# Substitutions in a helical minibinder against GreA

The site on transcription elongation factor GreA from Chloroflexota posed a mixed chemical problem. Its strands and loops placed nonpolar side chains beside charged residues and exposed backbone, so a binder had to cover greasy surface without stranding polar groups. All structures and binding effects here were computed, and none was tested experimentally.

Target sequence: MTNDSVPITKDGLKKLEAELDELRNTRRAEIAEIIRDAQELGPDQLDGQYEDAKNQQAFLEGRIGEIERILDNAEVIDEKAAHRSKQIRIGSKVTVRVGRSKKSQTYQLVGPAEANPGEGRISHESPVGKALIDKESGDRVKVETPSGSIVMHITTIS

Starting 66-residue binder, the first lead: SNESLEDRIGKVLDEAQEAMLKAAKEGKNLSAEERKEILRAKAREILESPEEVEEALEIYAYLLEN

Structure prediction before any mutation:
């Protein structure tokens, strides 16, 4: 059963709305003008610059469609409820250690639309995210990857 | 040392995240490719072979981005 809801934080929603506005109201018109100007130069002038603009247009429209789909199906995460829970939920901040590492990594579990592991946001649909859901502080989680098995230790949930 | 590969991968992930969070704190928006390069650099510092480095990259992508 496909789940059509896209969970997103309030901050993530605001960022996507701002991006969509920029793409629709500014970038789309800019690219259309570039294409129109290139077409007015005639066939002899339609070369790499025209094809670049057409590629940018396709990329732009794809991104607009993607954001529209996300926003049409967006469900704002109850971050306060997640922060109060003893079990890891979407929205929780979780601190883990891999193997016997002395240092820890802290992640917030988010929806796939705003995942950015480098900034500490991992998708609840990722293998680690799935393995962490419903776990508690002190739990030990084993995640099987194609390249091997990784053990993670949950130290804190906030 | 005699640390297992898993333990050394854990160290790679820890140090890579620290570097990425420092960049974010400075206002940098790291692309997926830039995050991969930070991870590769840390993996090269900690792991001994190119095969181990590529394994760490595969594990990172699998665990956190897929």
């Amino acid at each position: 059963m496909t789940n059509d809801s896209v969970p997103i934080t309030k901050d993530g929603l605001k960022k996507l709305e701002a991006e969509l506005d920029e793409l629709r109201n500014t970038r789309r018109a800019e690219i259309a003008e570039i294409i129109r100007d290139a077409q007015e130069l005639g066939p002899d002038q339609l070369d790499g610059q025209y094809e670049d603009a057409k590629n940018q247009q396709a990329f732009l429209e794809g991104r607009i469609g993607e954001i529209e789909r996300i926003l049409d199906n967006a469900e704002v995460i109850d971050e306060k409820a997640a922060h109060r829970s003893k079990q890891i939920r979407i929205g929780s901040k979780v601190t883990v250690r891999v193997g016997r590492s002395k240092k820890s990594q802290t992640y917030q579990l988010v929806g796939p639309a705003e995942a950015n592991p480098g900034e500490g946001r991992i998708s609840h649909e990722s293998p680690v995210g799935k393995a962490l859901i419903d776990k508690e502080s002190g739990d030990r989680v084993k995640v099987e990857t194609p390249s091997g098995s990784i053990v993670m230790h949950i130290t804190t949930i906030s | 040392s005699n640390e297992s590969l898993e333990d050394r991968i854990g160290k790679v992930l820890d140090e890579a995240q620290e570097a990425m969070l420092k960049a974010a704190k400075e206002g940098k928006n790291l692309s997926a490719e830039e995050r991969k390069e930070i991870l590769r650099a840390k993996a090269r510092e900690i792991l001994e072979s190119p095969e181990e480095v590529e394994e760490a990259l595969e594990i990172y992508a699998y665990l956190l981005e897929n």

## E6P, D14E, R35E, I59M

Binder E6 hydrogen-bonded to the target's V151 backbone, D14 lay against K103, R35 grazed N116 and G118, and I59 touched S147 and I150. Computed against the start, the set was strongly negative for binding. No reliable pose emerged. Proline may have disrupted helix 1, but its effect was not isolated.

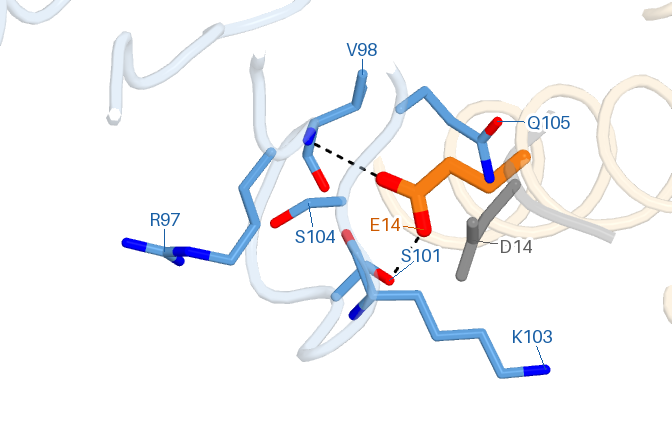
D14E near target S101, K103 and Q105, with the old side chain gray, the new one orange and target residues blue. Each close-up shows one of several predicted models, with close polar atoms joined by dashes; the text follows the consensus of the predictions, so the two can differ.

## L13F, D14E, A24L, L64M

Binder L13 brushed target V98 and Q105, D14 met K103, A24 met E119, and L64 sat among Y107, P117, I122 and V128. Following these substitutions, the binder was predicted to bind more weakly. Its placement was too uncertain to explain the loss.

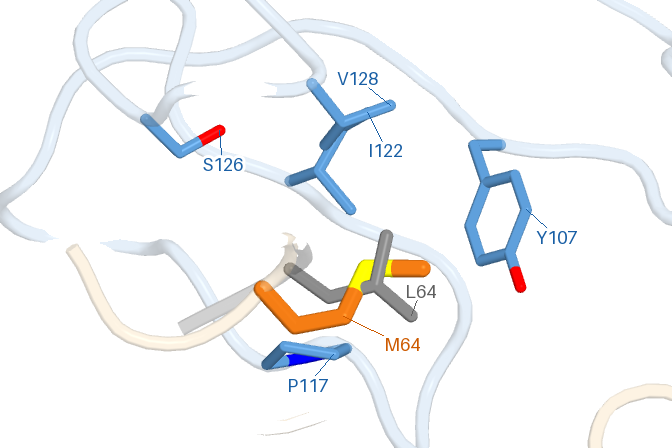
L64M near target Y107, P117, I122 and V128.

## G10A, R35H, E55N, L64I

The binder's G10 backbone hydrogen-bonded to target Q105, R35 skimmed N116 and G118, E55 touched S147, and L64 occupied the Y107 patch. These substitutions appeared to impair modeled binding severely. Without a dependable pose, no single cause could be assigned.

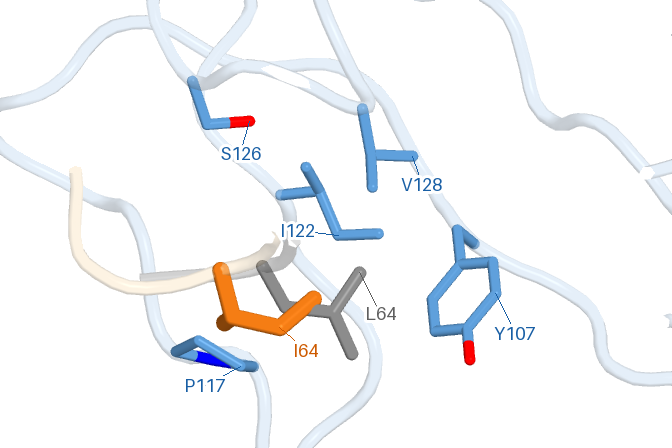
L64I beside target Y107, P117, I122 and V128.

## G10P, L13Y, D14E, L63E

Binder G10 and L13 bordered target Q105, and D14 touched K103. L63, in helix 3, nestled against target V128, V143, T145 and I150, its backbone hydrogen-bonding to S126 and V128. The variant's predicted affinity decreased sharply. No convincing complex formed, possibly reflecting a helical proline and a charge facing nonpolar surface.

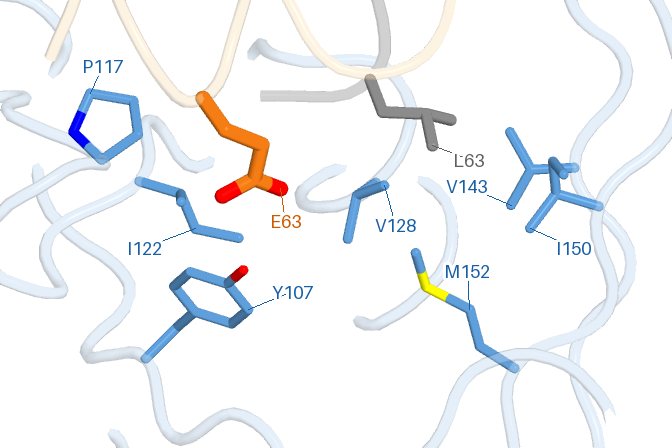
L63E, laid onto the earlier pose, near target V128, V143 and I150.

## E6F, G10L, M20K, R35L

Binder E6 contacted target G99, I150 and V151, G10 bonded to Q105, M20 rested on G118, and R35 grazed that same loop. Against the current lead, the computed effect was strongly negative. The pose was unresolved, although added bulk at positions 6 and 10 could have crowded the target.

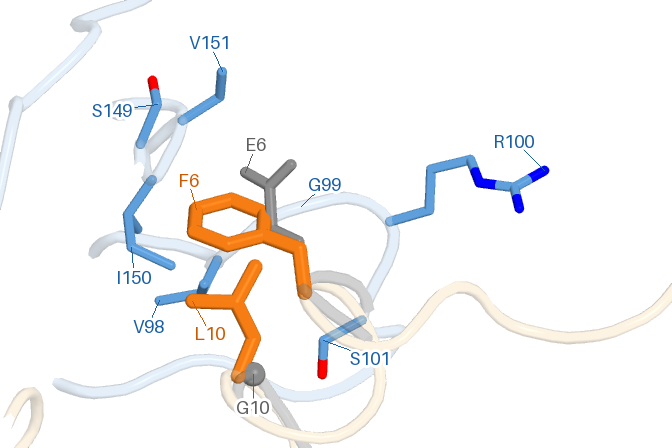
E6F and G10L, laid onto the earlier pose, near target V98, G99, I150 and V151.

## E6N, L63D

Binder E6 and L63 both touched target I150, with L63 also covering V128, V143 and T145. Following this pair, the binder was expected to bind far more weakly. It could not be placed reliably. Burying aspartate would plausibly be costly, though E6N may also have contributed.

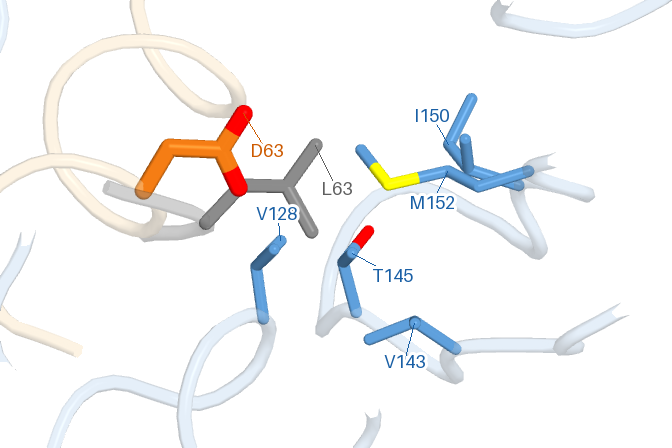
L63D, laid onto the earlier pose, near target V128, V143, T145 and I150.

## K11D, L64Y

Binder K11, in helix 1, scarcely reached target S101, while L64, ending helix 3, contacted Y107, P117, I122 and V128. The pair appeared to improve modeled binding, and this variant became the current lead.

D11 hydrogen-bonded to the target's S101 backbone, and Y64 kept leucine's partners. Binder D14 gained hydrogen bonds to target S101 and Q105, while E6 traded its earlier contacts for a bond to S149. An acid probably suited the basic loop carrying target R100 and K103, but neither substitution was tested alone.

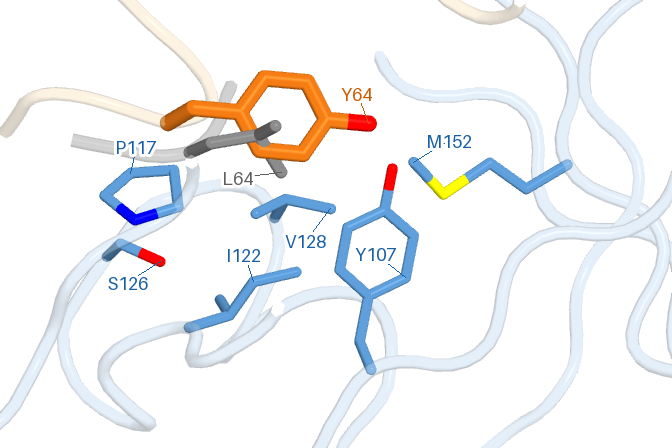
L64Y among target Y107, P117, I122 and V128.

## D7P, I9N, L63M, Y64L

Binder D7 formed a salt bridge with target R100, I9 brushed I150, and L63 and Y64 covered the surface around V128. Predicted affinity fell far below that of the current lead. No trustworthy pose remained. Proline removed the bridging acid and may have distorted helix 1, though the other changes confounded that reading.

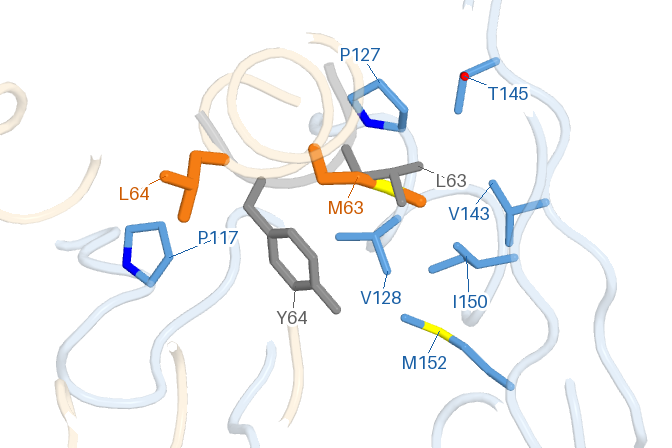
L63M and Y64L, laid onto the earlier pose, near target P117, V128 and V143.

## D7T, L21K, A24L, Y64F

Binder D7 paired with target R100, L21 leaned on E119, A24 grazed G118 and E119, and Y64 occupied the Y107 patch. Computed against the current lead, this set was strongly negative for binding. The pose was uncertain, leaving loss of the R100 salt bridge as one possible cause.

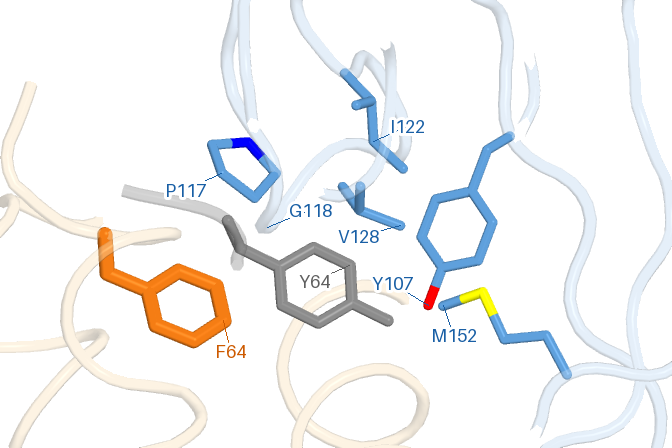
Y64F, laid onto the earlier pose, near target Y107, P117, I122 and V128.

## E6D, D14A, E18K, Y62W

Binder E6 hydrogen-bonded to target S149, and D14 to S101 and Q105. E18 formed a salt bridge with target K103, while Y62 lay against P127, T145 and P146. Following these substitutions, the binder was predicted to bind more strongly, and all four were carried forward.

W62 kept tyrosine's packing and added a hydrogen bond to the target's E144 backbone, presumably through its indole NH. A14 touched target K103, and binder E15 took over the salt bridge as K18 disengaged. D6 only brushed target V98. Tryptophan may have helped, but the gain belonged to the set.

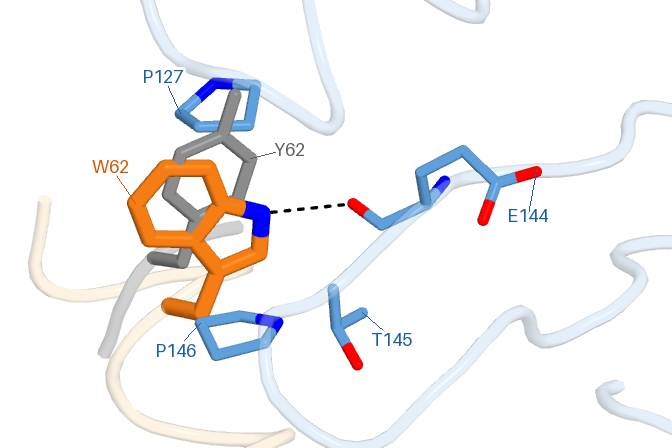
Y62W beside target P127, E144, T145 and P146.

## M20K, R35L, L63W, Y64M

Binder M20 rested on target G118, R35 on P117, L63 on V128, V143 and I150, and Y64 on the Y107 patch. The substitutions appeared to impair predicted binding greatly. No pose was credible. Tryptophan might have been too large at position 63, though this was not isolated.

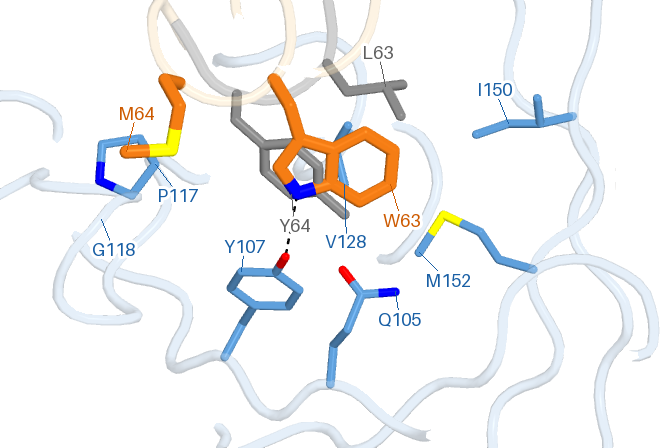
L63W and Y64M near target Y107, P117, V128 and I150.

## E65Y

Binder E65, in the terminal loop, made only glancing contact with target P117. The variant's computed affinity decreased. Y65 settled against P117, while binder R35 lost that contact. Binder L63 left target I150 but gained a backbone bond to V128, and E55 replaced E58 in bonding to target S147. Tyrosine may have displaced more useful packing than it supplied.

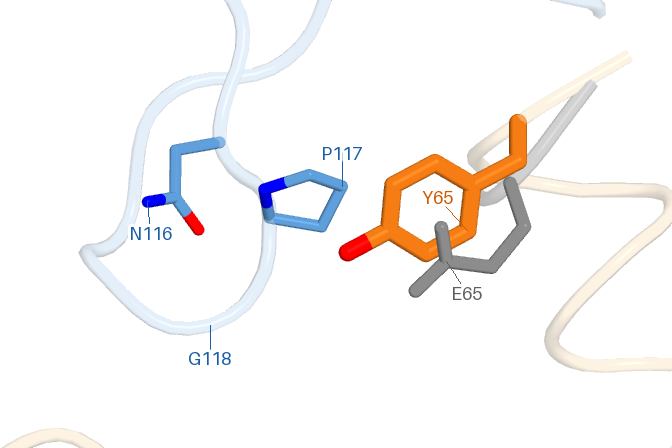
E65Y beside target N116, P117 and G118.

## D6E

Binder D6, early in helix 1, barely reached target V98. Computed against the current lead, restoring glutamate was positive for binding, and it was kept.

E6 lay against target G99 and I150 and hydrogen-bonded to the V151 backbone, while binder L63 shifted from I150 to T145. The extra methylene probably let the carboxylate reach the strand. This suggested that the earlier set containing E6D had improved despite that substitution.

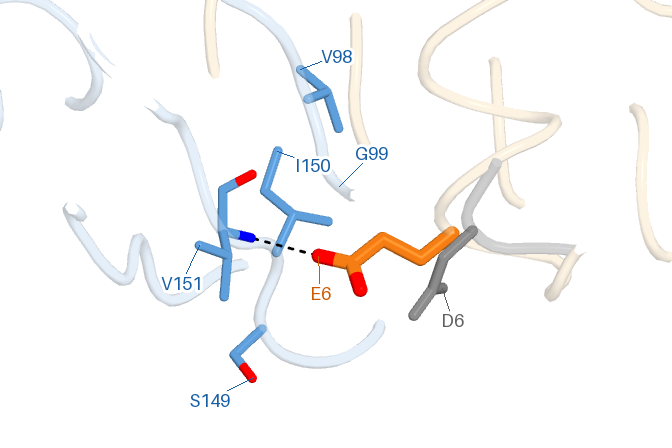
D6E near target G99, I150 and V151.

## Y64I

Binder Y64 hydrogen-bonded to target Q105 and contacted Y107, P117, I122 and V128. Following Y64I, the binder was predicted to bind about as strongly as before, so the current lead stayed. I64 lost Q105 and I122, and binder Q17 left target Y107. The remaining nonpolar contact apparently sufficed without an aromatic ring.

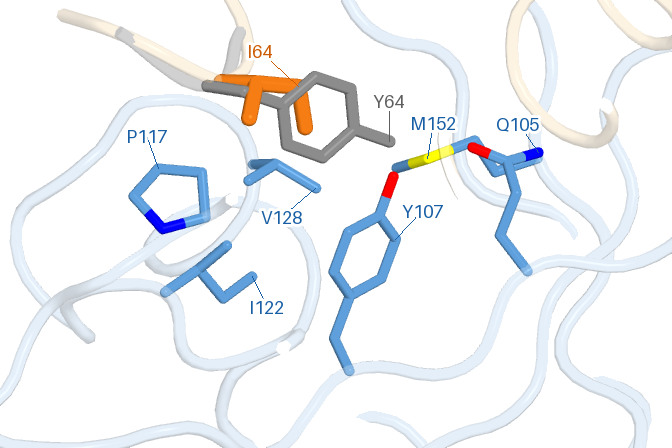
Y64I among target Q105, Y107, P117, I122 and V128.

## L21K, Y64V

Binder L21 leaned on target E119, and Y64 spanned the Y107 patch. Together the substitutions appeared to have little effect on modeled binding, and neither was kept.

V64 retained only target P117. K21 still touched E119 and added hydrogen bonds to the target backbone at T106 and G118. These may have offset the reduced packing, or both changes may have been nearly neutral.

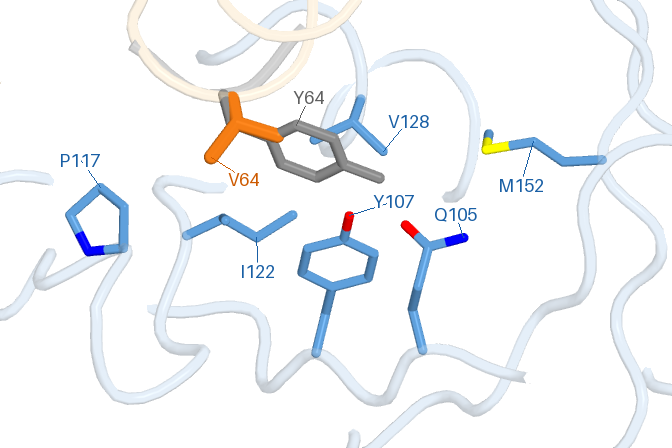
Y64V near target Y107, P117, I122 and V128.

## R35I, I59V

Binder R35, in helix 2, rested on target P117 and G118, and I59, in helix 3, on S147 and I150. The variant's predicted affinity decreased. Both replacements only skimmed the target, while binder E58 lost its bond to S147 and L63 its contact with T145. The shorter side chains probably lacked reach, although their effects were not separated.

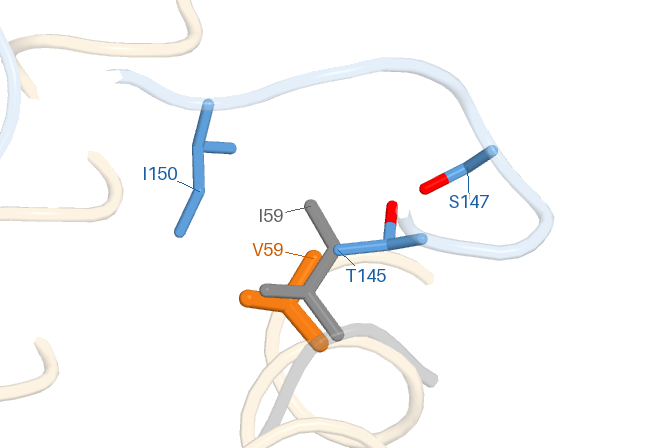
I59V near target T145, S147 and I150.

## The final design

The best design was the D6E variant, predicted to bind far better than the start and modeled with a confident interface. Its net substitutions were K11D, D14A, E18K, Y62W and L64Y.

Final sequence: SNESLEDRIGDVLAEAQKAMLKAAKEGKNLSAEERKEILRAKAREILESPEEVEEALEIYAWLYEN

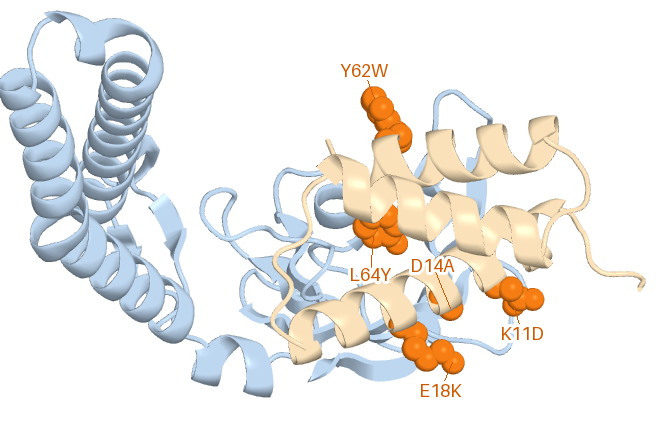
The final complex, with the target pale blue, the binder pale orange and side chains that differ from the start as orange spheres.

## What the predictions favored

Along helix 1, the predictions favored well-placed acids: glutamate rather than aspartate at position 6 to reach the target's V151 backbone, D7 against R100, and D11 and E15 facing S101 and K103. Binder Q17 added a bond to the target's T106 backbone, and R35 on helix 2 reached P117 and G118.

Helix 3 supplied the nonpolar packing, with I59 against target I150, W62 across P127 and P146, and L63 on V128 and V143. Binder position 64 suited a hydrophobic side chain, with tyrosine and isoleucine about equal.

The predictions disfavored tyrosine at position 65. They also disfavored variants that put proline in helix 1, replaced G10 or D7, placed an acid or tryptophan at position 63, or shortened R35 and I59 together, although those warnings rested on combined substitutions.